The target was the extracellular protease of Xanthomonas campestris pv. campestris.

Target sequence: MVNGINYLNCSTTRTNQAASGVAAARNYSQNARTYLNGGSTGARYTTWFGTYNAARYSRVSSNFVNIDNALDQNNGQLTINCSCEADLADAFAYVYPNQPYEIHVCNAFWSASTTGTDSKAGTLVHETSHFTVVAGTQDRVYGQSGARSLAISNPAQAITNADSHEYFAENTPAQN

Starting minibinder sequence: DQAEIDALLRQIENPEERLPVIEAHIARVDAEAGQESGDAARDRLKLKMFLLRERVITKRAIENGPFVENIRIV

The two are predicted to dock like this:
Amino acid sequence: MVNGINYLNCSTTRTNQAASGVAAARNYSQNARTYLNGGSTGARYTTWFGTYNAARYSRVSSNFVNIDNALDQNNGQLTINCSCEADLADAFAYVYPNQPYEIHVCNAFWSASTTGTDSKAGTLVHETSHFTVVAGTQDRVYGQSGARSLAISNPAQAITNADSHEYFAENTPAQN
Amino acid sequence: DQAEIDALLRQIENPEERLPVIEAHIARVDAEAGQESGDAARDRLKLKMFLLRERVITKRAIENGPFVENIRIV
């Protein structure tokens, strides 16, 4: 256990890399939570979630409270499993949304940087958002281009999209 | 491109027919990999994530019937 997180099927090297990812994910979710709690509605919010609406904003704010609380658990509730199904070996990560809080991390996770666009930290925010007890997000669309388009065309779906939450948390390049 | 492939796959209701279409798209994405950088490389990687998700859902539908427990990937 490192900083209250369980590591299953992980080498010492991978444990250290994933633990750096978790620490960065905790910072990302705290920063996102603080932004939303402050009521900001600048480009950071509208790029990933679309035009302001009070109910949608409140839902995103609640989502990040729950994501931050889930990542901050420090008594072994969250498990990083370094083993992946063969068919998913090339993914970043996966979860079963009804089995909190186990996150499987895969080959793309190890290739990703700790922070930045599509990073280890961002991946952990993404997957944590999927747990039904957290935010219950879905994979509506992947990638920054698709997430930006979703925010314009369908803000109601954007607030249910996991990559939209990841990109808001990563905020790369930075926006206010 | 995700949206076009998603629409195509939604029209194929039989998961046994859908799976080879998914595998063909994965093979094409893999064959085109390696020469791009920046945003284009990220877009290709994310298209692959979409296809990997579709493949696992389709395989589970074949194994377990049309109602399949959700998995979430990135």

All the structures and binding outcomes here were computational estimates, and none was measured.

## Round 1: Serine at position 69

We began with p.Glu69Ser, and predicted binding was much weaker. The binder's Glu69 sat in a loop, only grazing the target's Tyr96, Asn98 and Gln99. With the shorter, uncharged serine, the binder could not be placed reliably on the target. Such faint contacts did not explain so large a loss.

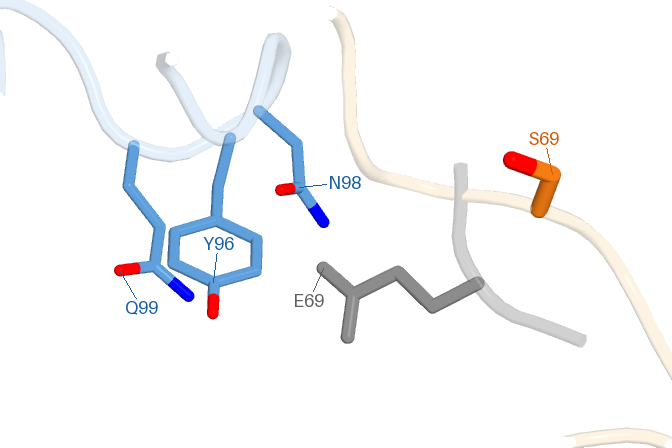
The site of p.Glu69Ser, with the old side chain in gray, the new one in orange, and target residues Tyr96, Asn98 and Gln99 in blue. In every panel, a dashed line is a polar contact in that particular model; the discussion ignores those that don't recur across predictions.

## Round 2: Leucine at position 69

At the same position, p.Glu69Leu underperformed the starting design in silico. Leucine found no lasting partner on the target, and elsewhere the binder's Val56 lost its contact with target Leu88. Both replacements had removed a negative charge, so that charge may have mattered. Glu69 stayed.

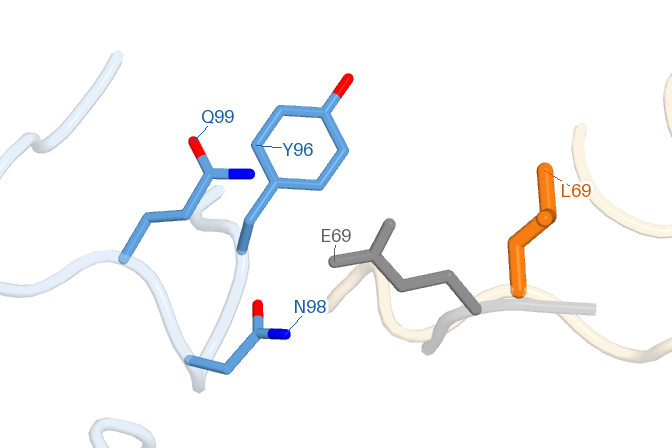
The p.Glu69Leu mutation beside target Tyr96, Asn98 and Gln99.

## Round 3: Valine at position 2

In the binder's first helix, p.Gln2Val was strongly disfavored by the calculation. Gln2 had rested against the target's Tyr142 and hydrogen bonded to its backbone. The valine variant gave no dependable complex, perhaps because a short, nonpolar side chain could not supply that bond.

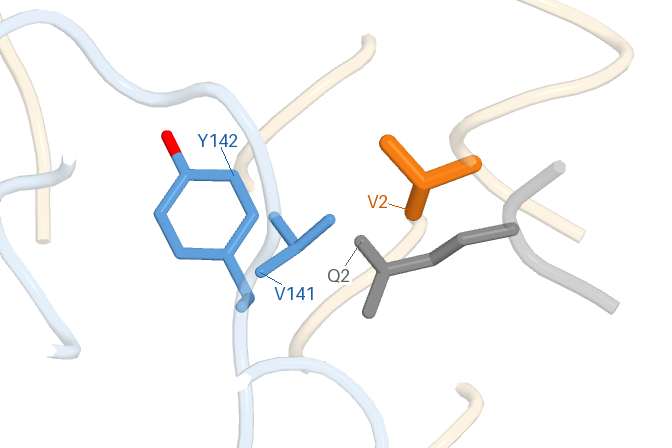
A close view of p.Gln2Val with target Val141 and Tyr142.

## Round 4: Leucine at position 71

Next came p.Ile71Leu, which left predicted binding essentially unchanged. From a loop near the binder's C terminus, both isoleucine and leucine lay against the target's Tyr94 and Tyr96. That aromatic surface seemed to accept either shape of hydrophobic side chain. With nothing gained, the starting sequence remained the best design so far.

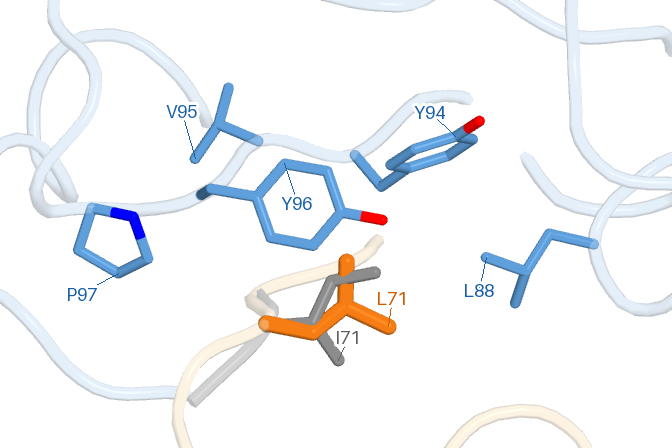
The p.Ile71Leu mutation among target Leu88, Tyr94, Val95, Tyr96 and Pro97.

## Round 5: Arginine at position 2

Back in the first helix, p.Gln2Arg sharply reduced predicted binding. Glutamine's packing and hydrogen bond at target Tyr142 gave way to a complex too uncertain to interpret. Arginine also offered hydrogen bond donors, so those alone were apparently not enough, and its length or positive charge may have been the obstacle.

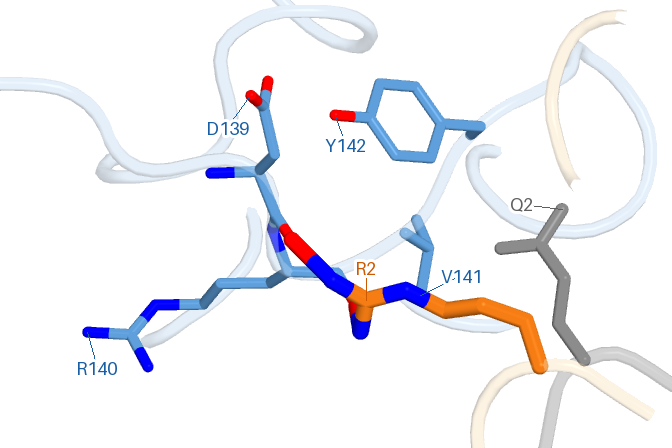
Target Asp139, Arg140, Val141 and Tyr142 around p.Gln2Arg.

## Round 6: Arginine at position 52

In the binder's third helix, p.Leu52Arg badly underperformed in silico. Leu52 had nestled against the target's Asp90 and Ala91, whereas the arginine variant had no trustworthy placement. You might have expected a nearby aspartate to welcome a positive charge, but leucine's compact, nonpolar fit was probably worth more.

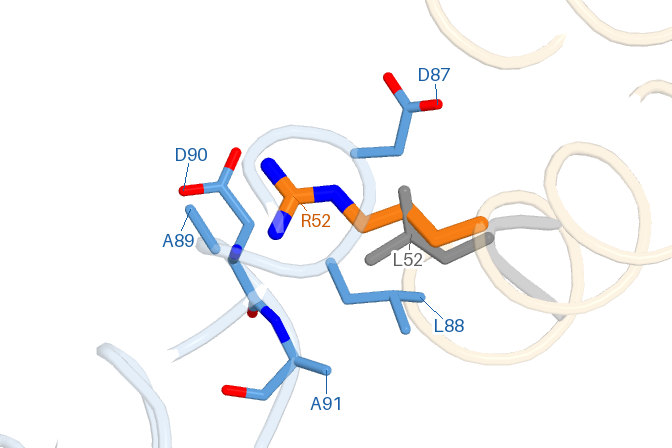
The p.Leu52Arg variant laid onto the earlier design's pose, with target Asp87, Leu88, Ala89, Asp90 and Ala91.

## Round 7: Aspartate at position 72

With p.Arg72Asp, predicted binding was stronger. In the binder's terminal strand, Arg72 had paired backbone to backbone with target Val95 and leaned on target Pro97 and His130. Aspartate kept all of that and added a hydrogen bond to His130, while the binder's Asn70 gained a contact with Pro97.

The new carboxylate did lie close to the like charge of target Asp139, but the added contacts, or the removal of a bulky arginine, presumably outweighed any repulsion. This variant became the best design so far, and Asp72 was carried forward.

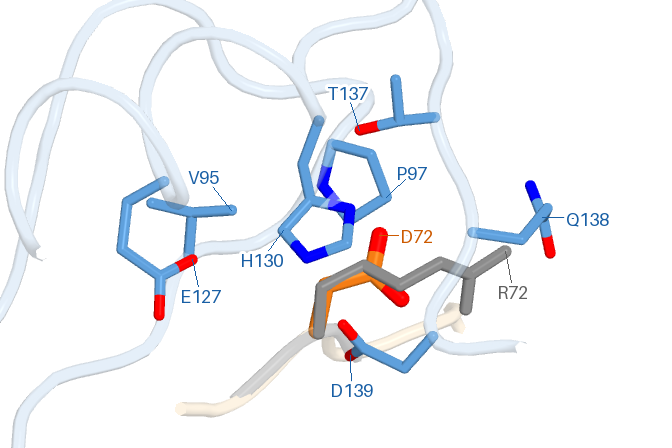
The p.Arg72Asp mutation with target residues including Val95, Pro97, His130 and Asp139.

## Round 8: Glutamate at position 2

On that new background, p.Gln2Glu was neither favored nor disfavored by the calculation. Glutamate still hydrogen bonded to the backbone of target Tyr142, although it no longer packed against that residue. Set beside valine and arginine, this suggested that the position needed a polar side chain of about glutamine's size. Gln2 was retained.

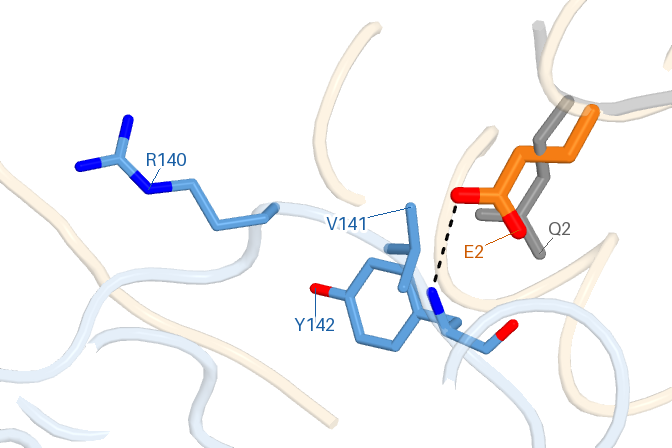
A close view of p.Gln2Glu with target Arg140, Val141 and Tyr142.

## Round 9: Tyrosine at position 55

Predicted binding was about the same after p.Arg55Tyr. From the third helix, the binder's Arg55 had donated a hydrogen bond to the backbone of target Asp87, and tyrosine rested against that residue instead. One kind of contact seemed to compensate for the other, and the mutation was not kept.

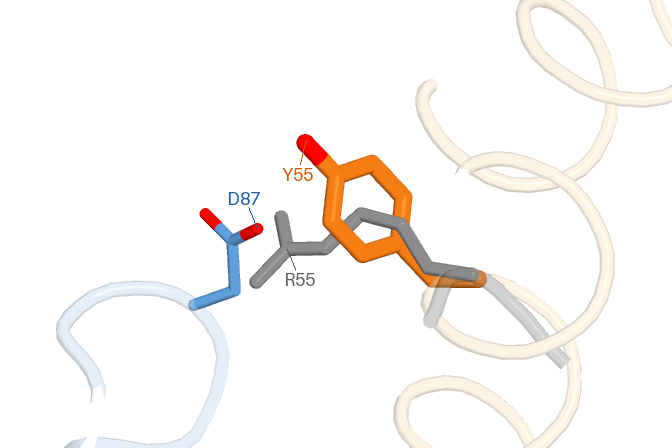
The p.Arg55Tyr mutation next to target Asp87.

## Round 10: Aspartate at position 70

The loop mutation p.Asn70Asp roughly matched the best design so far in silico. Asparagine and aspartate both touched the target's Pro97, a contact that plausibly depended on their shared shape more than on charge. The binder kept Asn70.

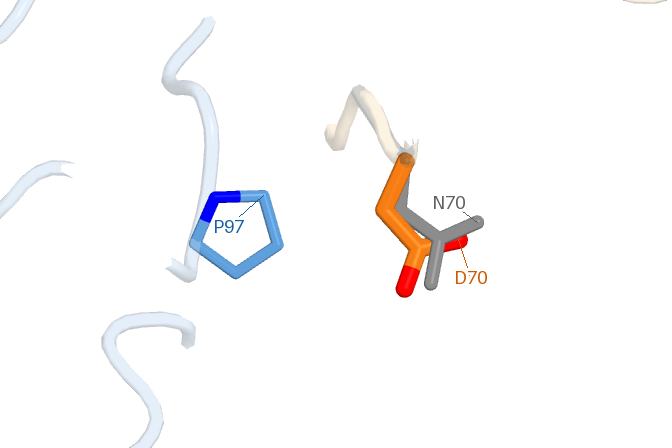
Target Pro97 beside p.Asn70Asp.

## Round 11: Aspartate at position 48

The calculation heavily disfavored p.Lys48Asp. In the third helix, the binder's Lys48 had lain against target Asp90 and formed a salt bridge with it. With aspartate, no convincing bound arrangement emerged. The likely reason was that an attraction had been replaced by two negative charges facing each other.

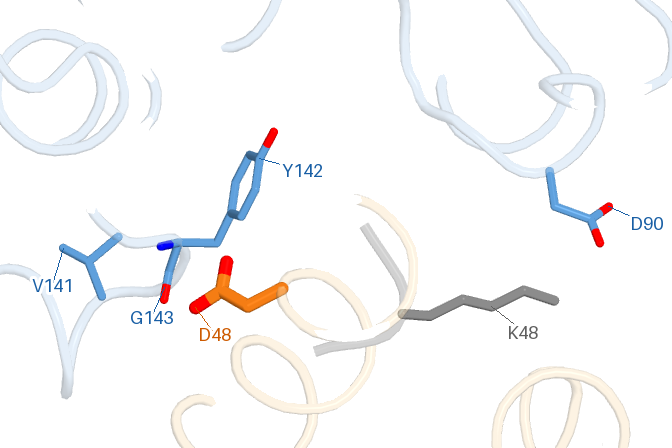
The p.Lys48Asp variant laid onto the earlier design's pose, with target Asp90, Val141, Tyr142 and Gly143.

## Round 12: Isoleucine at position 42

Earlier in the same helix, p.Arg42Ile reduced predicted binding. The binder's Arg42 had packed against target Thr117, while isoleucine lost that contact and merely brushed target Asp118. The shorter, branched side chain probably lacked the reach, and Arg42 stayed.

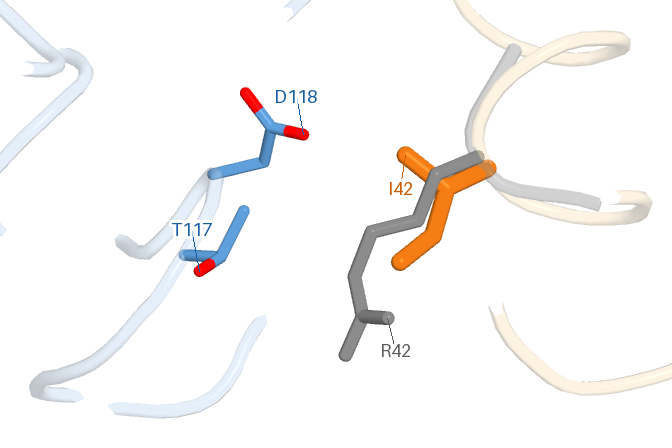
The site of p.Arg42Ile with target Thr117 and Asp118.

## Round 13: Valine at position 45

One helical turn along, p.Leu45Val made no appreciable difference to predicted binding. Valine preserved leucine's contact with target Phe92, and the binder's Asp43 picked up a hydrogen bond to target Ser145. A smaller hydrophobic group appeared adequate against this ring, but it offered no clear advantage and was not adopted.

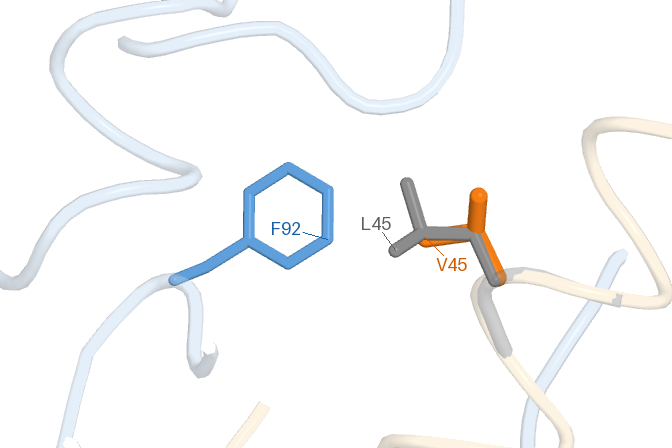
The p.Leu45Val mutation beside target Phe92.

## Round 14: Lysine at position 52

Predicted binding was weaker with p.Leu52Lys. Lysine exchanged leucine's packing against target Asp90 and Ala91 for a salt bridge to Asp90. Elsewhere, the binder's Gln2 met target Val141, its Asp43 hydrogen bonded to target Ser145, and its Arg60 formed a salt bridge with target Asp87.

However, the binder's Arg42, Leu45 and Lys46 lost their packing against target Thr117, Phe92 and Asp118, respectively. The new, mostly polar contacts apparently could not make up for a less snugly seated helix.

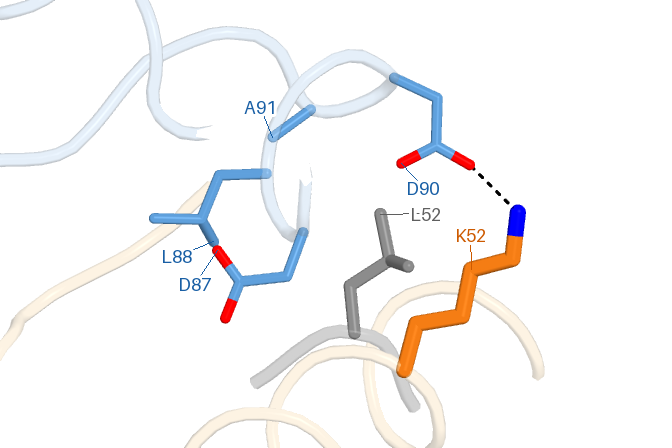
Target Asp87, Leu88, Asp90 and Ala91 around p.Leu52Lys.

## Round 15: Arginine at position 49

The p.Met49Arg variant underperformed by a wide margin in silico. From the third helix, the binder's Met49 had been tucked among target Ala91, Phe92 and Tyr142. Arginine left the binder without a credible docked position, probably because a charged group was costly to bury in such nonpolar surroundings.

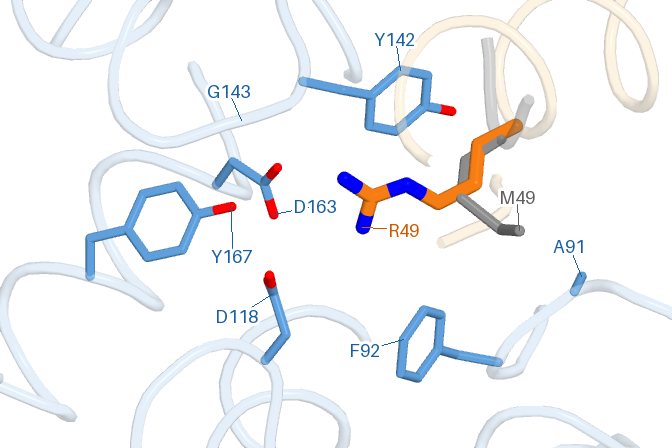
The p.Met49Arg mutation with target residues including Ala91, Phe92 and Tyr142.

## Round 16: Arginine at position 52, with Asp72

Then p.Leu52Arg came up again, now alongside Asp72, and predicted binding was far weaker than for the best design so far. This time there was a modelled complex to inspect. Arginine gave up leucine's contacts with target Asp90 and Ala91 to lie against target Asp87 and form a salt bridge there.

The binder's Arg55 and Val56 also gained contacts with target Asp87, and its Met49 with target Asp90. Meanwhile, its Arg42 came away from target Thr117, and its Lys46 stopped packing against target Asp118 and Gly143. As with lysine, new salt bridges seemed to come at the expense of the helix's fit.

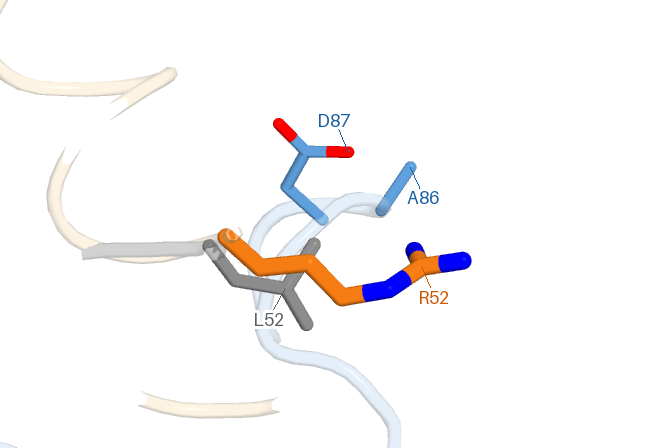
The p.Leu52Arg mutation with the old binder laid onto the new pose, beside target Ala86 and Asp87.

## Round 17: Valine at position 73

In the terminal strand, p.Ile73Val improved predicted binding. Valine, one carbon smaller, kept isoleucine's packing against target Leu88 and Tyr94 and its backbone hydrogen bond to target Tyr142, but lost the one to target Asp139.

Farther away, the binder's Gln2 gained a contact with target Val141 and its Lys46 a salt bridge with target Glu166, while its Arg53 left target Tyr142. The smaller side chain may have let the whole binder settle differently, since the local contacts alone did not explain the gain. Val73 was kept.

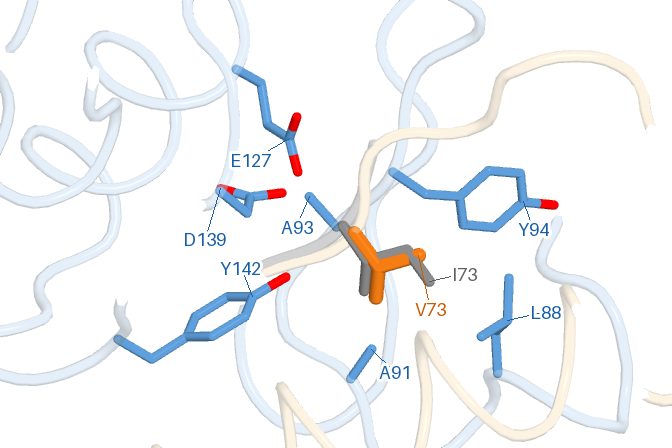
The p.Ile73Val mutation with target residues including Leu88, Tyr94, Asp139 and Tyr142.

## The final design and its lessons

The best design overall was p.Arg72Asp/p.Ile73Val. Its interface was modelled with confidence, and its predicted binding was much stronger than that of the starting design.

Final sequence: DQAEIDALLRQIENPEERLPVIEAHIARVDAEAGQESGDAARDRLKLKMFLLRERVITKRAIENGPFVENIDVV

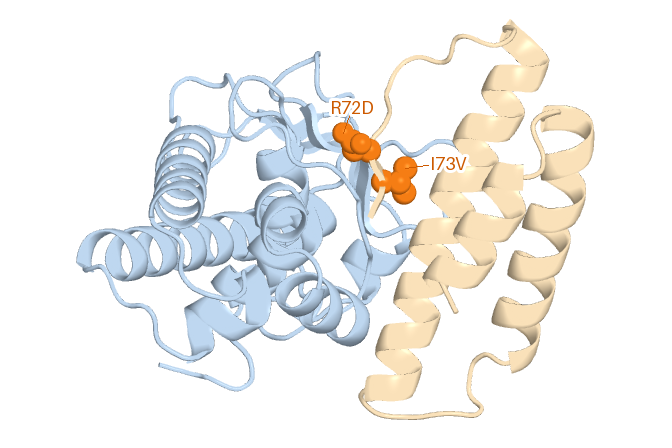
The whole final complex, with the target in pale blue, the binder in pale orange and the side chains changed by p.Arg72Asp/p.Ile73Val as orange spheres.

So what did this target want from a binder? First, the predictions favored a terminal strand held by backbone hydrogen bonds, from binder Asp72 to target Val95 and from binder Val74 to target Phe92 and Ala93. Both gains came from smaller side chains on that strand: aspartate at 72, beside target Pro97 and His130, and valine at 73, against target Leu88 and Tyr94. Just before the strand, either isoleucine or leucine served at 71.

Along the binder's third helix, they favored nonpolar side chains against the target's stretch from Asp90 to Phe92: methionine at 49, leucine at 52, and leucine or valine at 45. Around these lay long, basic side chains, with binder Arg42 reaching target Thr117 and binder Lys48 pairing with target Asp90. The binder's Lys46, Lys59 and Arg60 also formed salt bridges with the target's acidic residues, though they were never varied.

Elsewhere on the binder, the predictions favored glutamine or glutamate at 2, hydrogen bonded to the backbone of target Tyr142, and glutamate at 69, which in the final complex touched target Tyr96 and hydrogen bonded to target Gln99. They argued against valine or arginine at 2, serine or leucine at 69, isoleucine at 42 and a negative charge at 48. They also argued against a positive charge at 49 or 52, even where it offered a new salt bridge.